Researcher: An asparagine sits among the mostly hydrophobic strand residues of this site on a bacterial EthD family reductase.

The target is: SGAEPTIVLNVLYNEPSDPDAFERYYAETHLPLVDKIAGISRAVLTKGLPGPDGSKPPFYRTAQIFFADAAQMAASMGSPEGAAA

The starting minibinder is: MEYEVLFKNEEKQKKFDEIIKKFKETGSFNLSDEDLEDQIFTKVVYAFVYLLTDDDKNFIHYFPLGPGRYIVIENGKLYLVGDDFPFEIKIIN

Computed backbone of the complex, before any changes:
Amino acid sequence: SGAEPTIVLNVLYNEPSDPDAFERYYAETHLPLVDKIAGISRAVLTKGLPGPDGSKPPFYRTAQIFFADAAQMAASMGSPEGAAA
Amino acid sequence: MEYEVLFKNEEKQKKFDEIIKKFKETGSFNLSDEDLEDQIFTKVVYAFVYLLTDDDKNFIHYFPLGPGRYIVIENGKLYLVGDDFPFEIKIIN
Repeated sequence: SGAEPTIVLNVLYNEPSDPDAFERYYAETHLPLVDKIAGISRAVLTKGLPGPDGSKPPFYRTAQIFFADAAQMAASMGSPEGAAA
Repeated sequence: MEYEVLFKNEEKQKKFDEIIKKFKETGSFNLSDEDLEDQIFTKVVYAFVYLLTDDDKNFIHYFPLGPGRYIVIENGKLYLVGDDFPFEIKIIN
């Protein structure tokens, strides 16, 4: 069977001191490096928006990275590509 | 099974307890700008809130706190991977 992923790595980003610089790094460097990581089943990327009352979101950005199992996560994140990201 | 988070820093313990109490009572919580500056504290709050929601038993959730340090939620069980944490997890009744 095509087994569903069983692992979620929840990456949480607090608000950066320079959001514009962070966004350039994220888009131009970070995400291209993540794209090279083998073994990621699925990724869900978010950017927090202020609440209806203008309150800050709890996290500036999050990423949920899905893997088939813990061994795959260790291999993917421990690879040269995972270490670079 | 119920869990308690025990911070070494008493001020952080007080803030954590207040946040979790509010979440249990109202279904929401707030983090101050000062709280958000402490990335480990903030991530522990979210991992614990995630545990309390009991939503997704299909996945083992890893919450990274730094190199080699994770909070893990597996089928309603909360545990730590790694060492040198500024807090402990205690199982209660």

Modeller: All structures and binding effects here are computed predictions, not measurements. The binder's second strand pairs with the target strand carrying that asparagine, Asn10. Both chains have a Phe59, but swaps are always in the binder.

Researcher: With tyrosine in place of Asp33 and leucine in place of Phe59, is the binder stronger or weaker?

Modeller: Weaker, by prediction. Tyr33, in the second helix, reaches target Lys56, but the smaller Leu59, in a loop, loses target Pro5. The start remains the working design.

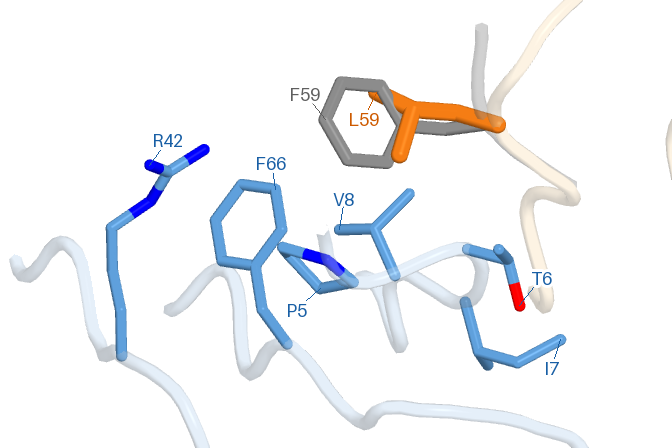
Leucine (orange) in place of binder Phe59 (gray), with target residues including Pro5, Val8 and Phe66 in blue. These views use one predicted model apiece and draw its polar contacts as dashes; some don't hold up in repeat predictions, and the text doesn't count them.

Researcher: Does proline in place of Ile60 favour binding or disfavour it?

Modeller: Neither, the prediction suggests, so it is not kept. Proline lacks an amide hydrogen, and this strand position loses its backbone hydrogen bond to target Thr6. New contacts from binder Tyr50 to target Asn10, Phe59 and Gln64 may compensate.

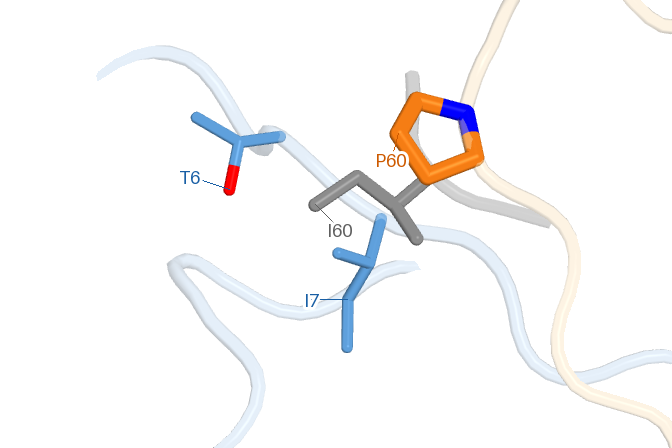
Proline in place of Ile60, beside target Thr6 and Ile7.

Researcher: Up, down or flat: where does binding go with alanine in place of both Thr42 and Ile60?

Modeller: Up, as modelled, and this becomes the working design. Ala60 keeps the strand pairing but stops packing against target Ile7, while Ala42, in the third helix, now only grazes target Phe59. These lighter contacts don't explain the gain.

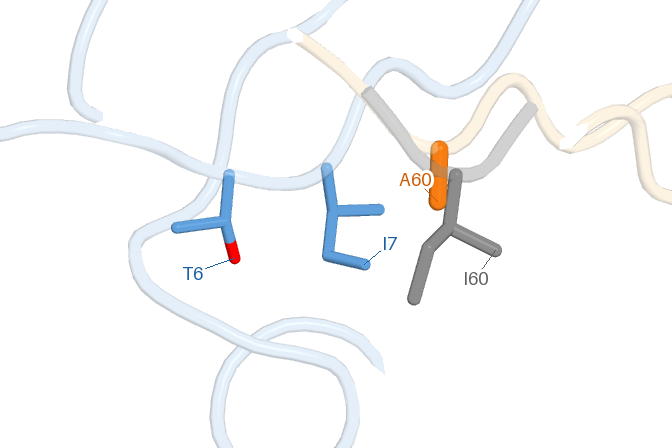
Alanine in place of Ile60, beside target Thr6 and Ile7.

Researcher: Is phenylalanine in place of His61 worth it?

Modeller: Probably not; binding is predicted to fall. This strand position still meets target Val8, but the new ring cannot make histidine's hydrogen bond to target Asn10, a likely cost. Binder Tyr62 also loses a backbone bond to that asparagine.

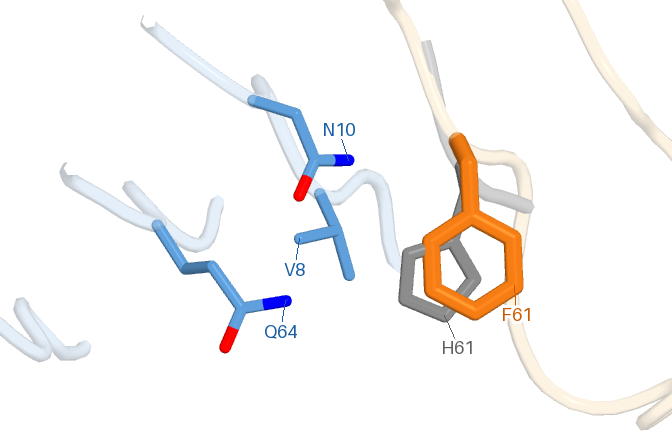
Phenylalanine in place of His61, near target Val8, Asn10 and Gln64.

Researcher: Do methionine in place of Gln39, lysine in place of Phe59 and arginine in place of His61 make the binder stickier?

Modeller: No, far less sticky in the prediction, with no reliable bound arrangement. Long, charged side chains may suit the hydrophobic surface around target Val8 poorly compared with the rings they replace.

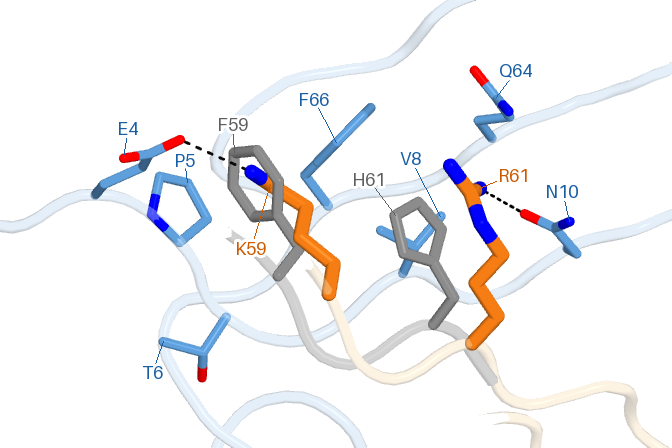
Lysine and arginine in place of binder Phe59 and His61, near target Val8, Asn10 and Phe66.

Researcher: Stronger or weaker with phenylalanine in place of Leu36 and leucine in place of Tyr62?

Modeller: Predicted weaker. Phe36 rests against target Pro58, and Leu62 keeps tyrosine's partners. The cost may lie elsewhere, as binder Phe59 and Tyr70 lose target Pro5 and Leu9, respectively.

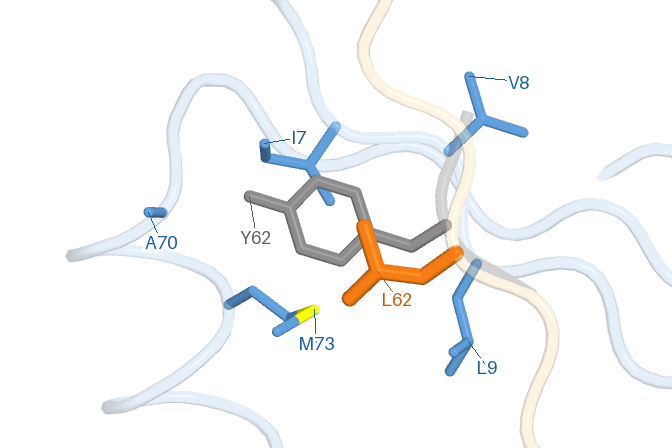
Leucine in place of Tyr62, near target Ile7, Leu9 and Met73.

Researcher: Is binding favoured by leucine in place of Ala42, lysine in place of Ala60 and arginine in place of Tyr62?

Modeller: It is predicted to be strongly disfavoured, and no credible complex emerges. The pairing strand would bring positive charges to hydrophobic target Ile7, Leu9 and Met73, a plausible mismatch, though no swap is isolated.

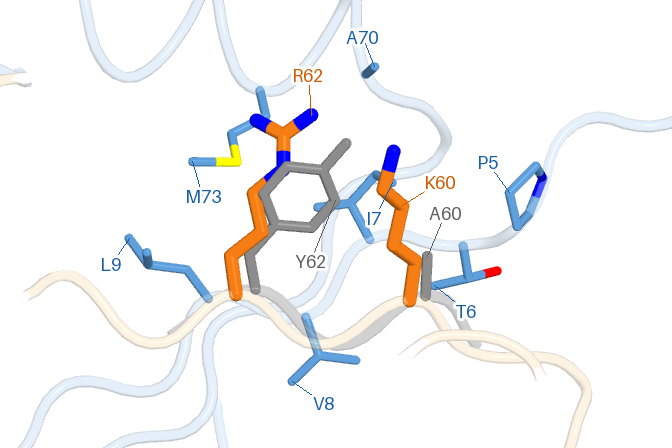
Arginine and lysine in place of Tyr62 and Ala60, near target Ile7, Leu9 and Met73.

Researcher: Up, down or flat for asparagine in place of Lys43, glycine in place of Ala60 and phenylalanine in place of Tyr70?

Modeller: Sharply down, as computed. Phe70, in the third strand, adds target Met73, but Asn43 scarcely reaches target Leu12, where lysine packed, and binder Phe59 loses target Val8. Glycine keeps the backbone bonds, though its flexibility may loosen the strand.

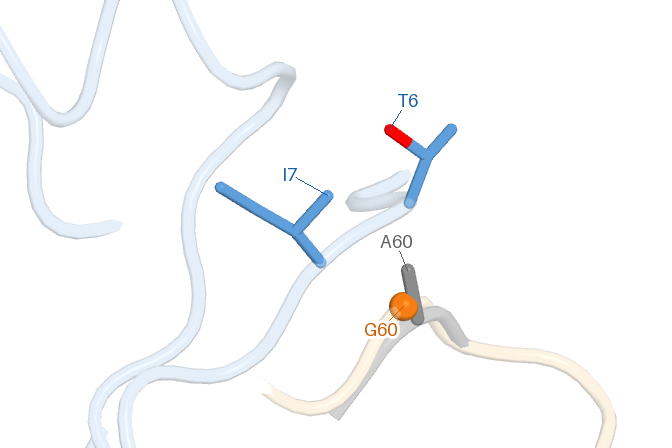
Glycine in place of Ala60, beside target Thr6 and Ile7.

Researcher: Are glutamate in place of Asp33 and isoleucine in place of Phe59 worthwhile?

Modeller: Probably not; weaker binding is expected. The longer Glu33 only brushes target Lys56, while Ile59 trades target Pro5 for Ile7.

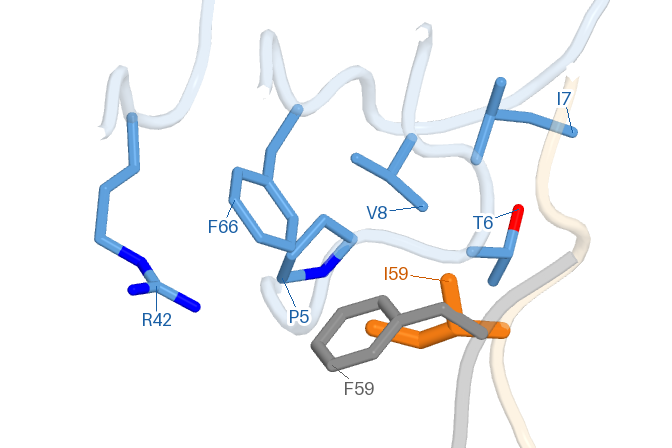
Isoleucine in place of binder Phe59, near target Pro5, Ile7 and Phe66.

Researcher: Is a variant stickier with valine in place of Leu36, phenylalanine in place of Tyr46 and tryptophan in place of Phe59?

Modeller: No, less sticky as modelled. Val36 stays marginal, and Phe46 adds target Asn14 to its contacts. Trp59 hydrogen-bonds to the backbone of target Pro5 instead of packing against it, and binder Tyr62 loses a bond to target Asn10. Tryptophan may be too bulky here.

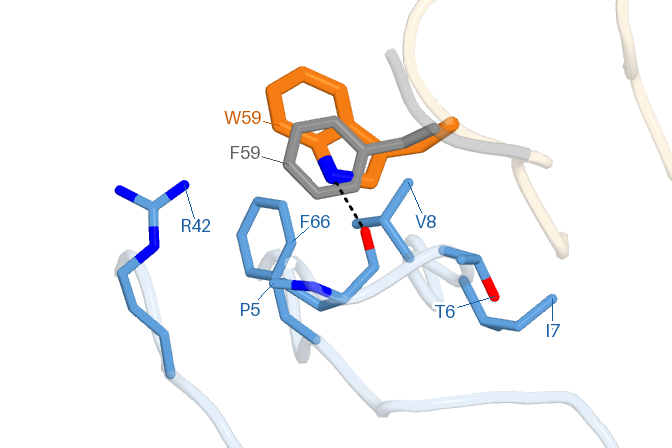
Tryptophan in place of binder Phe59, near target Pro5, Val8 and Phe66.

Researcher: Would histidine in place of Leu36 and isoleucine in place of His61 give a stronger or weaker binder?

Modeller: Weaker, the prediction says. His36 gains hydrogen bonds with target Asn14 and Pro58, and binder Asp33 forms a salt bridge with target Lys56. But binder positions 61 and 62 again lose hydrogen bonds to target Asn10, which may outweigh those additions.

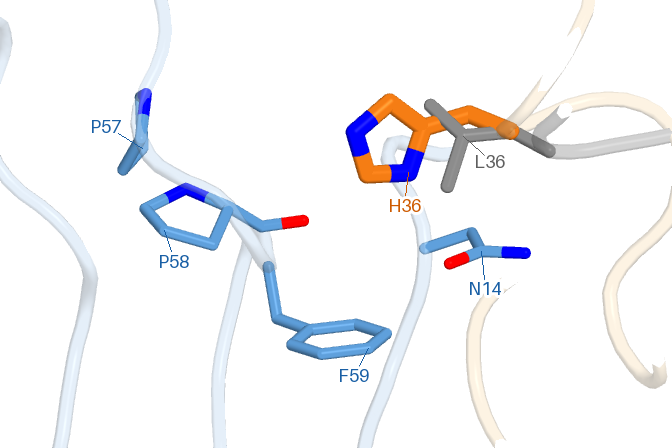
Histidine in place of Leu36, near target Asn14 and Pro58.

Researcher: Do asparagine in place of Gln39, tryptophan in place of Lys43 and serine in place of Phe63 favour binding?

Modeller: They heavily disfavour predicted binding, leaving the binder's placement uncertain. Tryptophan might crowd target Leu12, where lysine lay, and serine removes the ring that covered target Asn10.

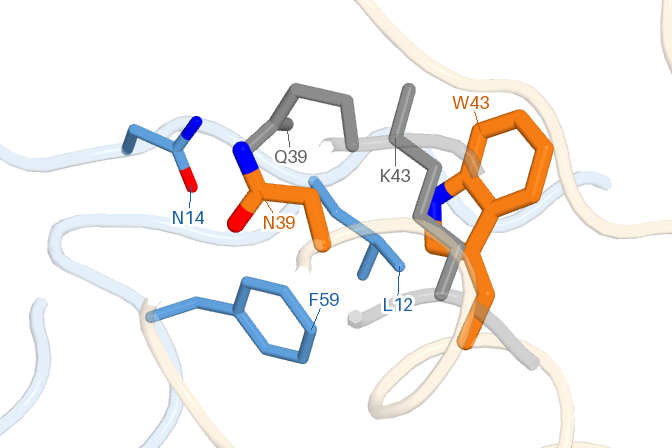
Tryptophan and asparagine in place of Lys43 and Gln39, near target Leu12, Asn14 and Phe59.

Researcher: Up, down or flat for isoleucine in place of Phe59 alone?

Modeller: Down, by prediction. It again exchanges target Pro5 for Ile7, this time with no other swap to blame. A branched side chain probably covers this patch less well than a flat ring.

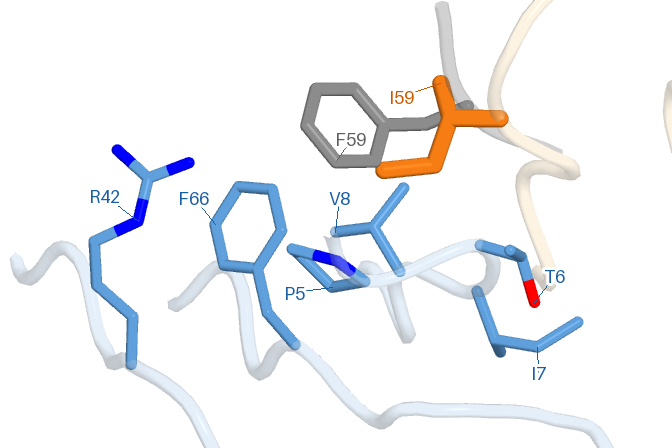
Isoleucine in place of binder Phe59, near target Pro5, Ile7 and Val8.

Researcher: What about tryptophan in place of Tyr70? Worth it?

Modeller: Probably not; predicted binding falls steeply, without a dependable complex to inspect. Tyrosine lies against target Leu9, and the larger ring system may not fit there.

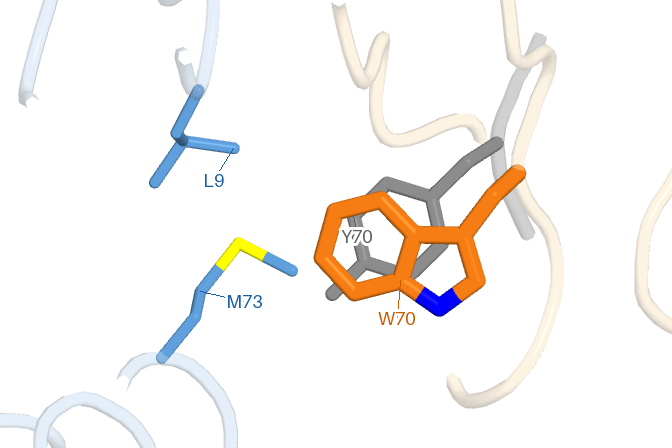
Tryptophan in place of Tyr70, near target Leu9 and Met73.

Researcher: Is it stickier with isoleucine in place of Leu31, threonine in place of Phe59 and glycine in place of Pro64?

Modeller: No, it is computed to be far less sticky and cannot be placed with confidence. Leu31 made little contact, so likelier causes are losing the ring against target Pro5 and Phe66, or the rigid proline against target Leu9.

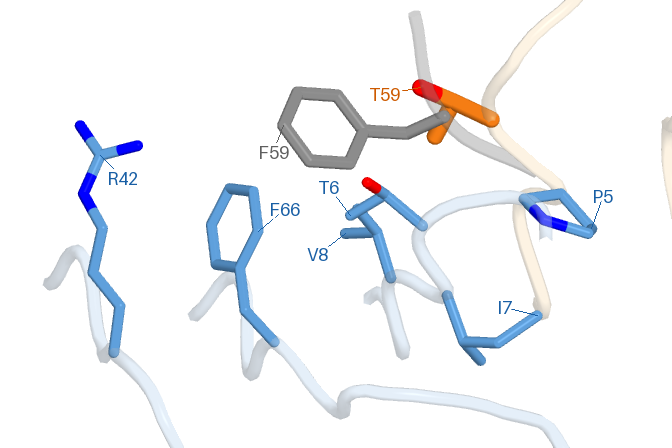
Threonine in place of binder Phe59, near target Pro5, Val8 and Phe66.

Researcher: Stronger or weaker with tyrosine in place of Phe29?

Modeller: Predicted stronger, so it joins the working design. Either ring in this binder loop lies against target Pro58, and the contacts don't reveal why the hydroxyl helps.

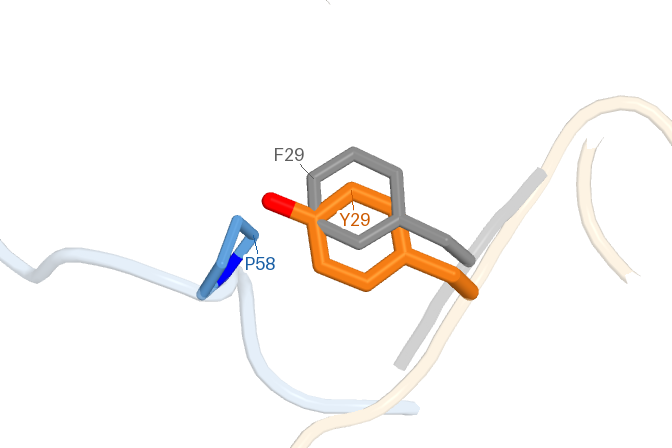
Tyrosine in place of Phe29, beside target Pro58.

Researcher: Do arginine in place of Leu36, tyrosine in place of Phe59 and phenylalanine in place of Tyr62 favour binding or disfavour it?

Modeller: They favour it, as modelled, and all are kept. Both rings preserve their predecessors' contacts. Where leucine made only glancing contact, Arg36 hydrogen-bonds through its backbone to target Asn14 and lies against target Lys56, despite their like charges. Binder Asn30, Leu31 and Ala42 engage target Ser55, Pro58 and Phe59, respectively, while binder Gln39 loses a hydrogen bond to target Asn14. Closer loop contact may help, but no single swap can take the credit.

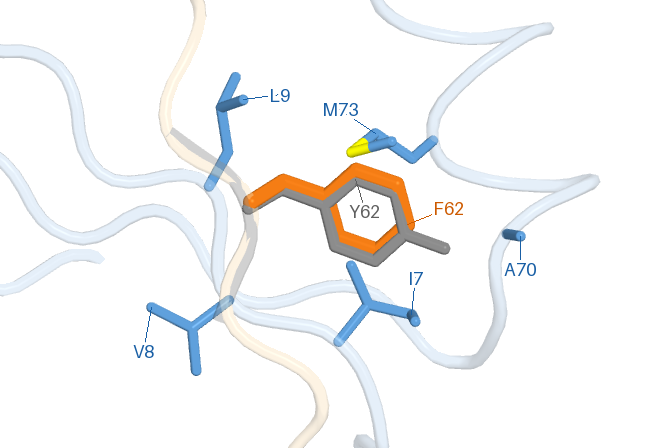
Phenylalanine in place of Tyr62, near target Ile7, Leu9 and Met73.

Researcher: Which design is best overall?

Modeller: That last variant, carrying Tyr29, Arg36, Ala42, Tyr59, Ala60 and Phe62. It is predicted to bind far better than the start, with a confidently modelled interface.

Its sequence is: MEYEVLFKNEEKQKKFDEIIKKFKETGSYNLSDEDREDQIFAKVVYAFVYLLTDDDKNYAHFFPLGPGRYIVIENGKLYLVGDDFPFEIKIIN

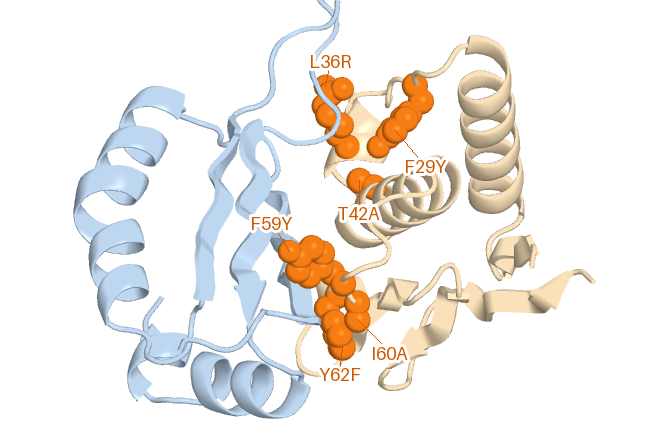
The final complex, with the target pale blue, the binder pale orange and side chains that differ from the start as orange spheres.

Researcher: So what does this target want from a binder?

Modeller: The predictions favour a strand whose backbone pairs with target Thr6, Val8 and Asn10. Along the binder, they favour phenylalanine or tyrosine at 59 to reach target Pro5, alanine at 60, histidine at 61 to hydrogen-bond with target Asn10, and an aromatic ring at 62 over target Ile7, Leu9 and Met73, followed by Phe63 and Pro64. Binder Tyr29 covers target Pro58, while binder Ala42, Lys43 and Tyr46 meet the patch formed by target Leu12 and Phe59.

They disfavour isoleucine at binder position 59, nonpolar replacements at 61 and tryptophan at 70. Positive charges across 59 to 62 and glycine in the pairing strand also look best avoided, though that evidence comes only from combined swaps.